Interviewer: What surface of the target does this binder cover?

Designer: The target is a DUF190 domain-containing protein from Cyanophyceae. The binder, a 70-residue minibinder, covers an exposed strand near its N-terminus, part of a second strand and the start of a nearby helix. All structures and binding effects here are computed, not measured.

Interviewer: These are the starting sequences.

Target: MSSWEKLTIYEKLTIYIDESDHWHGKPLSTALIEEARKQGLIGATVTRGIEGFGVRQHHQIHTARIMELADLPIVVTLIDRAEAIAQFLPTVQAMVTVGLVTQETINVVHHAIQLPLNQNKDGNC

Binder: MKLDLSRPSEVEVRRLEDGRWRAILDDPERIRELGLTPRQAAALRATGRTKREAIRKLMRAFREIIRAAA

The two are predicted to dock like this:
Amino acid sequence: MSSWEKLTIYEKLTIYIDESDHWHGKPLSTALIEEARKQGLIGATVTRGIEGFGVRQHHQIHTARIMELADLPIVVTLIDRAEAIAQFLPTVQAMVTVGLVTQETINVVHHAIQLPLNQNKDGNC
Amino acid sequence: MKLDLSRPSEVEVRRLEDGRWRAILDDPERIRELGLTPRQAAALRATGRTKREAIRKLMRAFREIIRAAA
């Protein structure tokens, strides 16, 4: 008996930028999260790397103090529906002028969500 | 009134007799919501040597269709 296995699939978008990147006067990672929220993505996570090198040739000069503060890698991760990621991607491409963005398909094995309870007391439109 | 909840893609996979894997995205409500043509909807299937490959191919096709439909 051949049977179909049902899987729940999200897309994962991973954005690699530097801590010093800014968008309109605020940290780029903060700006990316704010845009994701505006566009209705269900979540985003920012991770700071403790060390790394990458696509940007930043000027690593100066004193040890500046080296400690400068340009740690930042990773912004979003996991969401394929259509949400696809609609958000142009925004990411416009905001991330230097950096790496990857996308992959992931299997969701558990997603506990809380349904809105306080809405729709008015059953009418 | 808007349906709540993030709705992940529901994909169905099965192993074929020759050992390959077939994946389909059979979600009529989502197809309707996205305004996909019957031809686009029919393209929401893929075959791969592994389950992961079949799903990856399927989602690539889906992403291309979503982008074109926007």

How do they fit together?

Designer: The binder's first strand pairs with the target's, backbone to backbone, at E5, L7 and I9. Side chains from the binder's sheet gather around target W4, while its third helix lies against target I9, E11, T105 and the helix beginning at A82. Each mutant is compared with the parent, the best design so far.

Interviewer: Binder E12, in the first strand, rests against target W4 and K6. Is E12→K worth it?

Designer: Probably, yes. A large gain in binding is predicted, and this mutant becomes the parent. Lysine touches the same residues, so the contacts don't explain the gain. Its positive charge may suit the neighborhood of target E5, though no salt bridge appears.

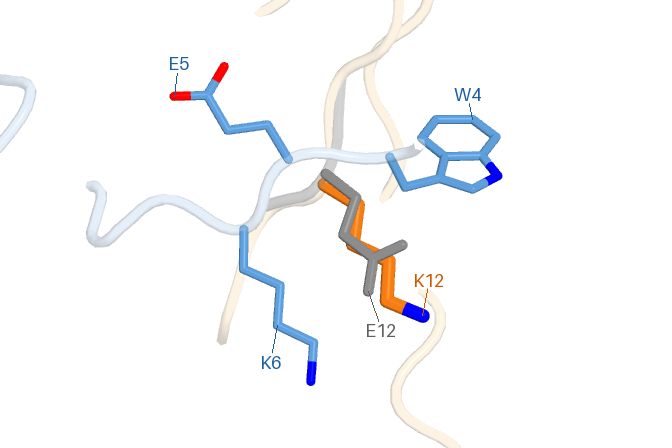
E12→K beside target W4, E5 and K6, with the old side chain gray, the new one orange and target residues blue. Here and below, any dashes link polar atoms that lie close in one sampled model; the discussion ignores those that don't recur across predictions.

Interviewer: Binder L3, in the opening loop, meets target E83 and Q87; K12 touches target W4 and K6, and R14 also touches W4. Do L3→R, K12→I and R14→L together improve complementarity?

Designer: No, predicted binding worsens greatly, and the mutant has no reliable placement on the target. Removing long, positive side chains from around W4 could be responsible, but so could the loop change.

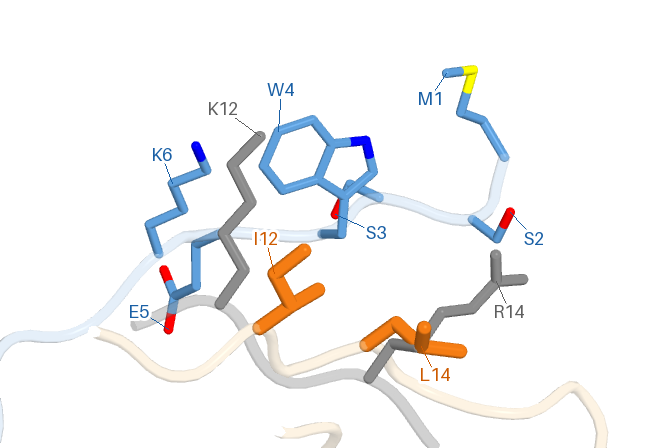
K12→I and R14→L with target M1, S2, S3, W4, E5 and K6.

Interviewer: Binder Q40, in the second helix, has no lasting contact with the target. With Q40→H, is binding tightened or loosened?

Designer: Seemingly neither, in the prediction, so the parent stays. Histidine doesn't engage the target either, and one polar residue presumably serves as well as the other here.

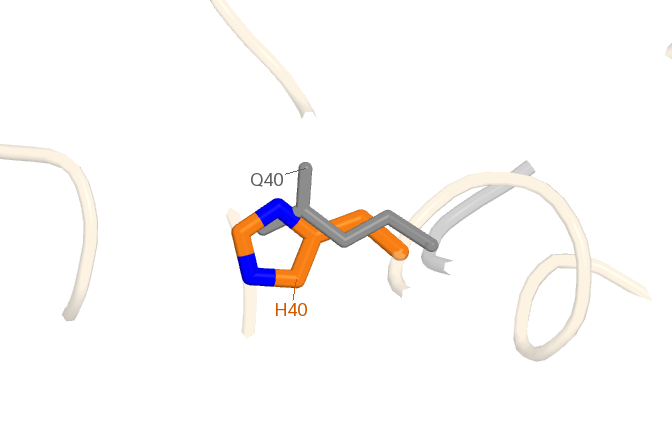
Q40→H, with no target residue near enough to draw.

Interviewer: Binder R22, in the second strand, lies against target W4. How would you describe the impact of R22→V?

Designer: Strongly negative, by the prediction. Valine still touches W4 and binder R14 picks up target S2 and S3, but binder L3 leaves target E83. Arginine can lay a long chain and a flat, charged tip over a tryptophan ring, which a short valine probably cannot replace.

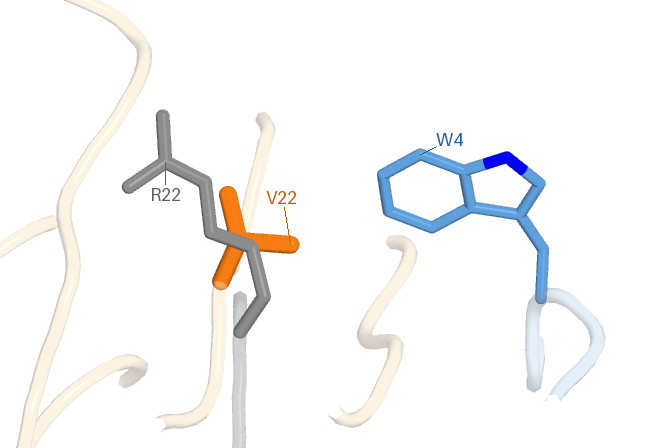
R22→V beside target W4.

Interviewer: Binder G48, in the third strand, makes no consistent target contact. Does G48→E weaken or strengthen the association?

Designer: It is predicted to weaken it. Glutamate makes no steady contact either, so the interface offers no explanation. The binder's own fold may leave little room for a side chain there.

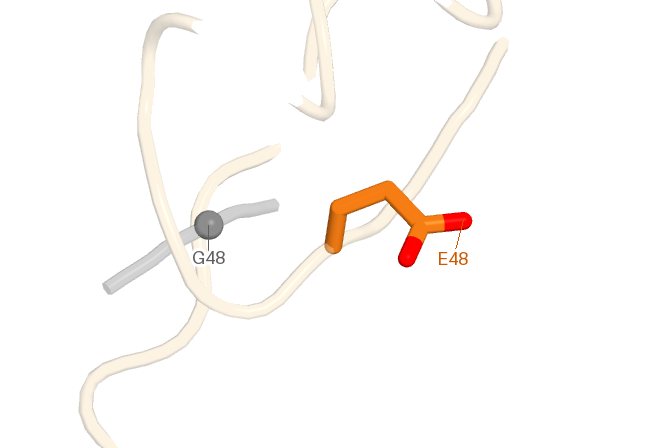
G48→E, with no target residue within drawing range.

Interviewer: Binder M59, in the third helix, sits against target I9, E11 and T105. M59→L: good idea or bad idea?

Designer: Bad idea; predicted binding drops sharply, and the complex takes no dependable shape. Both residues are hydrophobic, but methionine is slender and flexible, whereas branched leucine may be unable to follow this surface.

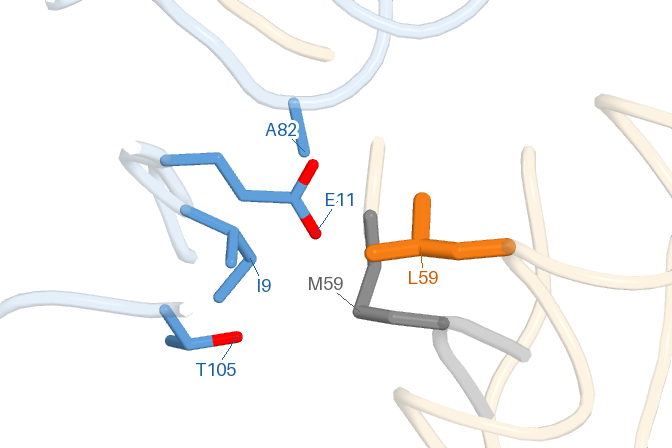
M59→L among target I9, E11, A82 and T105.

Interviewer: Binder L5, in the opening loop, touches target E83 and A84 and makes a backbone hydrogen bond to R81. Is L5→T worthwhile?

Designer: Not for binding; little change is expected, and we keep the parent. Threonine retains R81 and A84 but loses E83, which gains contacts from binder S9 and R30. Binder I55 also reaches target L7. The backbone may matter more here than leucine's bulk.

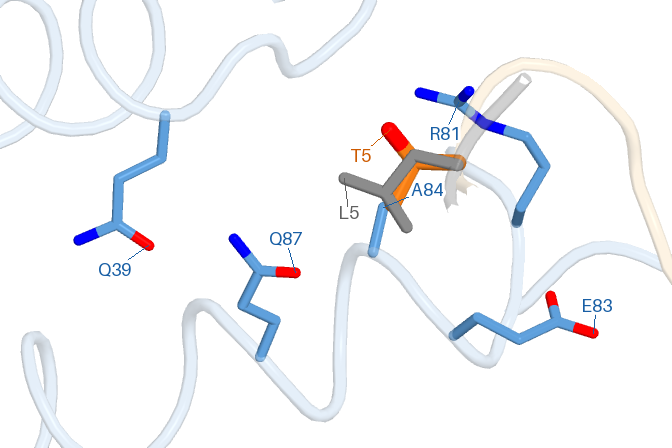
L5→T with target Q39, R81, E83, A84 and Q87.

Interviewer: Binder P8, just before the first strand, only grazes target Y10 and R81. Does P8→W make a better fit?

Designer: No, modelled binding is far worse, with no clear docking position. A light contact need not mean spare room. Tryptophan may be too bulky, or proline's rigidity may be needed to lead the strand into place.

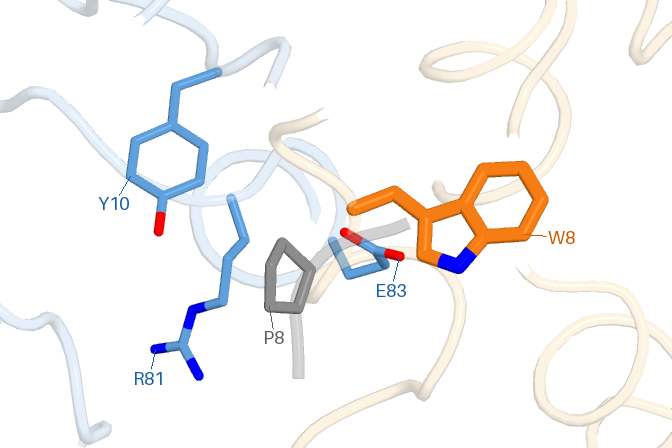
P8→W overlaid on the parent's pose, with target Y10, R81 and E83.

Interviewer: Binder V11 pairs with the backbone of target L7 and presses against I9. Does V11→G tighten or loosen binding?

Designer: It loosens it considerably, by the look of the model. The backbone bond survives, but the I9 contact goes, and binder K12 leaves target K6. New contacts from binder P8 to target T8 and binder I55 to target L7 don't compensate. Valine likely supplies both hydrophobic packing and a preference for strand shape that glycine lacks.

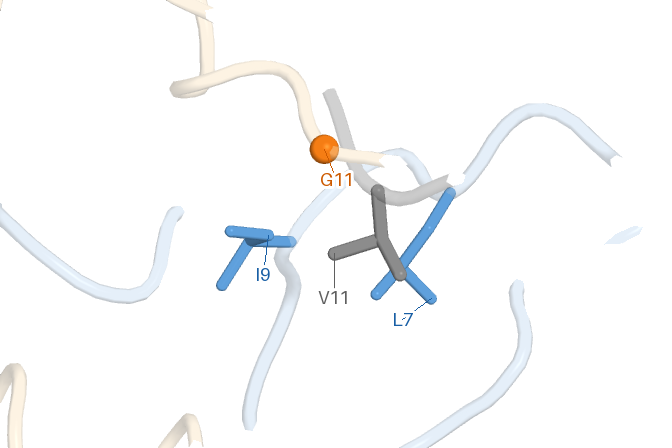
V11→G beside target L7 and I9.

Interviewer: Binder L3 meets target E83 and Q87, K12 meets target W4 and K6, and I24, in the second strand, touches W4 too. What is the impact of L3→E, K12→E and I24→N?

Designer: Very negative, the prediction says, and no trustworthy arrangement emerges. K12→E undoes the earlier gain, so it is a suspect. Yet placing an acid near target E83, or a polar group against W4, could also contribute.

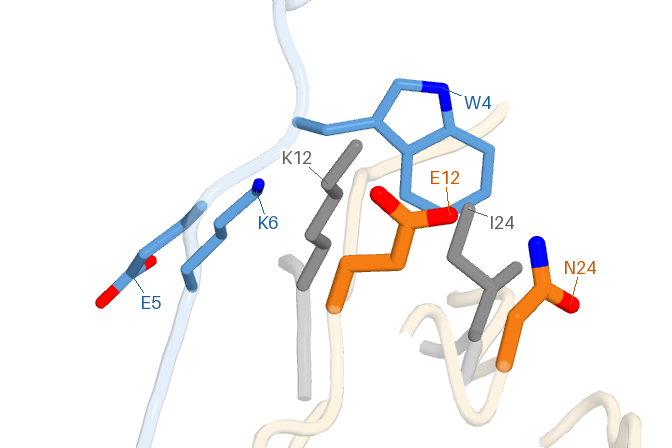
K12→E and I24→N with target W4, E5 and K6.

Interviewer: Binder K2, in the opening loop, brushes target Q87, I24 touches target W4, and M59 covers target I9, E11 and T105. Do K2→E, I24→R and M59→L weaken or strengthen the association?

Designer: They weaken it greatly in the model. Positions 2 and 24 keep their partners, but leucine trades E11 and T105 for target A82. Binder F62 loses A82, and binder R63 loses its hydrogen bond to T105, despite some new contacts near the first strand. M59→L fares badly alone, so it may account for much of this.

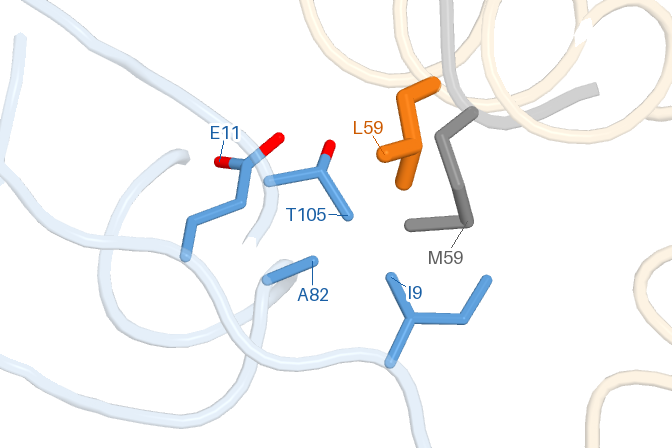
M59→L from this combination, with target I9, E11, A82 and T105.

Interviewer: Again binder K2 skims target Q87, while R14 and I24 both touch target W4. Are K2→H, R14→W and I24→K a good idea?

Designer: A bad one; computed affinity falls steeply, and the binder's position becomes uncertain. A bulky ring and a relocated charge may disrupt the cluster around W4, though no single mutation can be blamed.

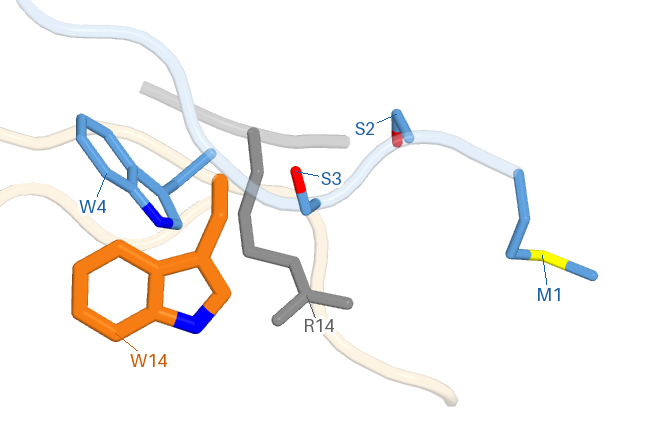
R14→W with target M1, S2, S3 and W4.

Interviewer: Binder S9, in the first strand, hydrogen-bonds to target E83. Binder E17, in a loop, and R45, in the third strand, have no regular target contact. Are S9→T, E17→P and R45→Q worth making?

Designer: Probably, yes. A gain is predicted, and this is the new parent. T9 pairs with the backbone of target I9, while P17 and Q45 remain out of contact. Binder S6 bonds to target Y10, and binder P8 meets target T8 and V108, although the L3 contact with target E83 and the K12 contact with target K6 lapse. Threonine favors strands and proline can stiffen a loop, but the credit belongs to the set.

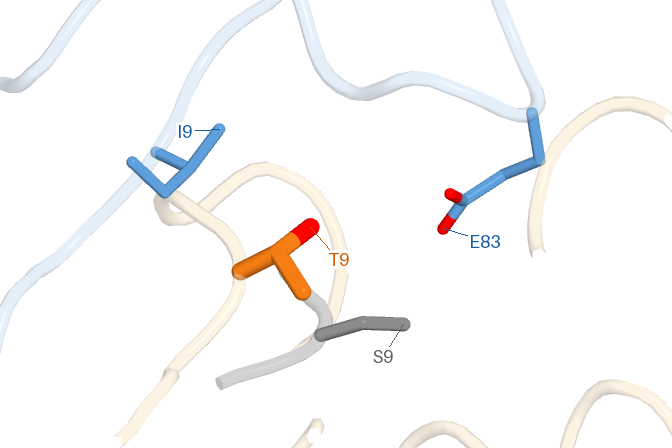
S9→T with target I9 and E83.

Interviewer: Binder F62, in the third helix, rests on target A82. Does F62→M improve complementarity?

Designer: No, binding is predicted to worsen greatly. Methionine still touches A82, but binder I66 no longer does. Binder R63 gains target A86 and Q103, and binder K12 regains target K6, to no avail. The rigid ring probably fills the space over the small alanine better and steadies the helix.

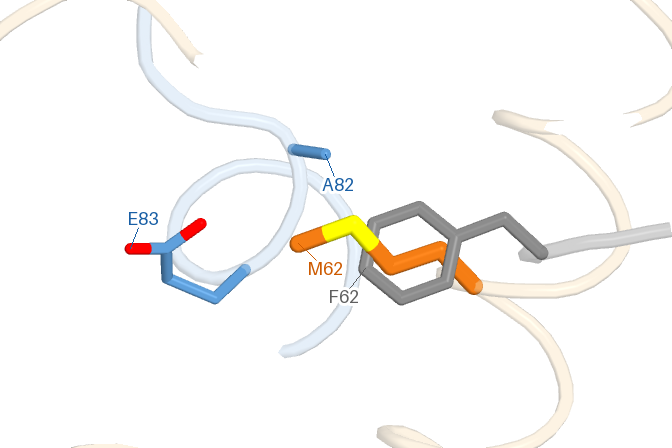
F62→M beside target A82 and E83.

Interviewer: Binder L5 now lightly touches target R81 and E83. Binder T9 pairs with target I9, and V11 pairs with target L7 while touching I9. With L5→I, T9→S and V11→P, is binding tighter or looser?

Designer: Much looser, as modelled, without a credible bound position. Proline is the likeliest cause, since it lacks the backbone NH used in strand pairing, but this mutant doesn't isolate it.

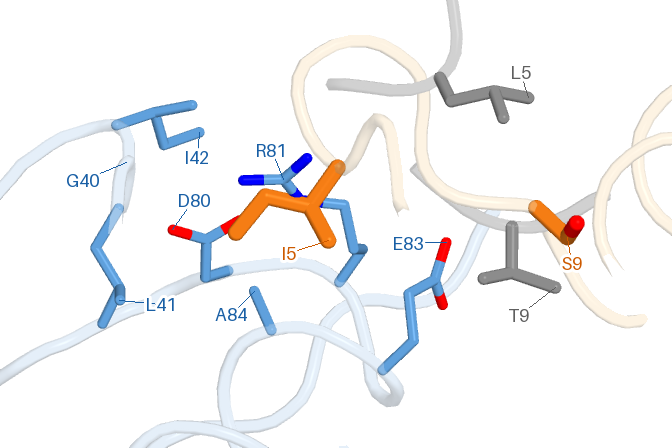
L5→I and T9→S overlaid on the parent's pose, near target I42, D80, R81, E83 and A84.

Interviewer: Binder E10, in the first strand, grazes target L7 and T8. I24 touches target W4, and L34, in the first helix, touches target E83. How would you describe E10→Y, I24→V and L34→R?

Designer: Negative for predicted binding, most likely. Tyrosine settles against T8 and valine keeps W4, but arginine hardly reaches E83. Binder L3, L5 and K12 recover earlier contacts, while S6 loses target Y10 and P8 loses target V108 and H111. The loop seems to shift unfavorably, though which mutation drives that is unclear.

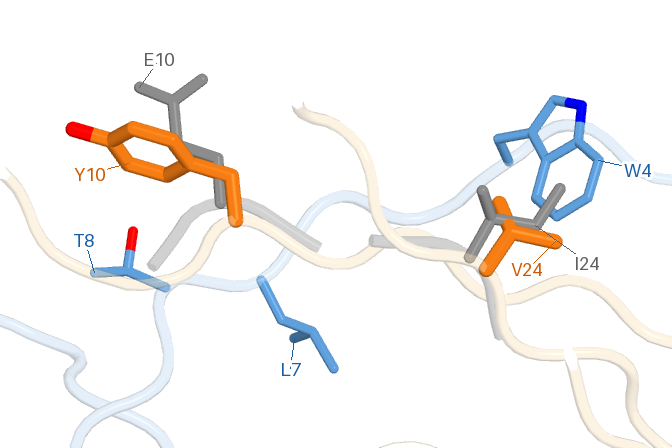
E10→Y and I24→V with target W4, L7 and T8.

Interviewer: Binder D4, in the opening loop, has no persistent target contact. Does D4→N weaken or strengthen the association?

Designer: It is expected to strengthen it, and the mutant becomes the parent. Asparagine has no steady contact itself, but binder M1 now meets target E83, and binder L3 meets target E83 and A84. Removing a negative charge may let the loop approach that glutamate.

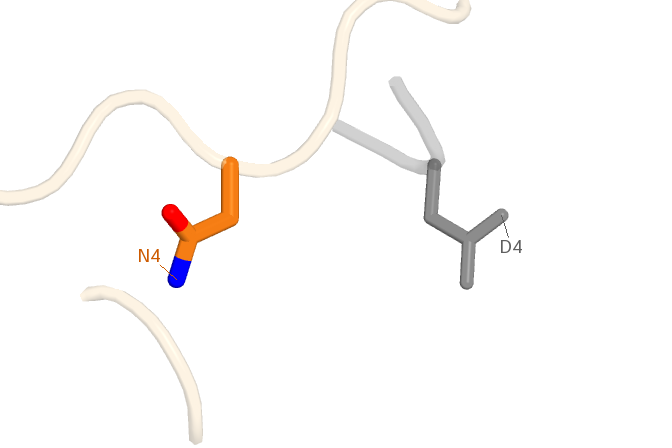
D4→N, with the old binder overlaid on the new pose and no target residue near enough to draw.

Interviewer: Binder S6, in the same loop, makes a backbone hydrogen bond to target Y10. S6→E: good idea or bad?

Designer: Neither, really. Predicted binding holds about steady, so the parent stands. Glutamate keeps the bond and also touches target I42. A bond made through the backbone probably tolerates either side chain.

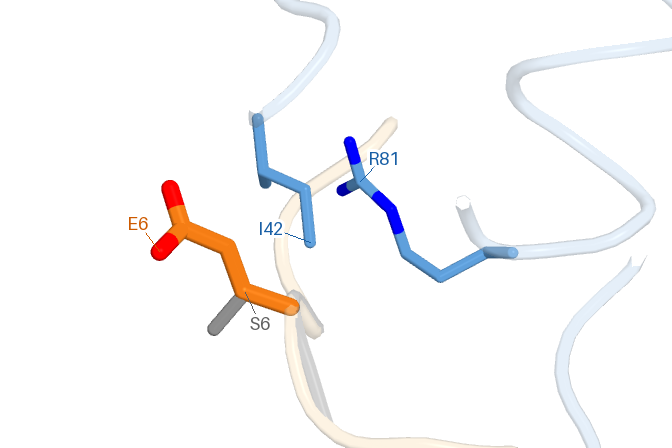
S6→E with target I42 and R81.

Interviewer: Which design comes out best overall?

Designer: The one carrying D4→N, S9→T, E12→K, E17→P and R45→Q. It is predicted to bind far better than the start, with a confidently modelled interface.

Final binder: MKLNLSRPTEVKVRRLPDGRWRAILDDPERIRELGLTPRQAAALQATGRTKREAIRKLMRAFREIIRAAA

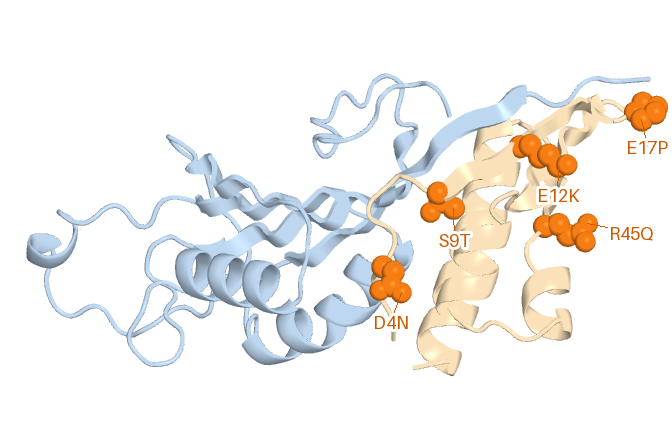
The final complex, with the target pale blue, the binder pale orange and side chains that differ from the start as orange spheres.

Interviewer: So what does this target want from a binder?

Designer: The predictions favor a strand paired with target E5, L7 and I9 through binder V13, V11 and T9, with a hydrophobic side chain at 11 and proline at 8. Around target W4, they favor lysine at binder position 12 and arginine at 22. Binder R14 and I24 complete that cluster, though neither is tested alone.

In the binder's third helix, they favor flexible methionine at 59 over target I9, E11 and T105, and an aromatic ring at 62 over target A82. The modelled salt bridges join binder R30, K51 and R63 to target E83, E5 and E11, respectively. Neutral asparagine is preferred to aspartate at binder position 4, while 5, 6 and 40 tolerate the single mutations tried.

They argue against tryptophan at binder position 8, glycine or probably proline at 11, a short side chain at 22, and glutamate at 12 or 48. Even mild-looking hydrophobic swaps at 59 and 62 are predicted to cost a great deal of binding.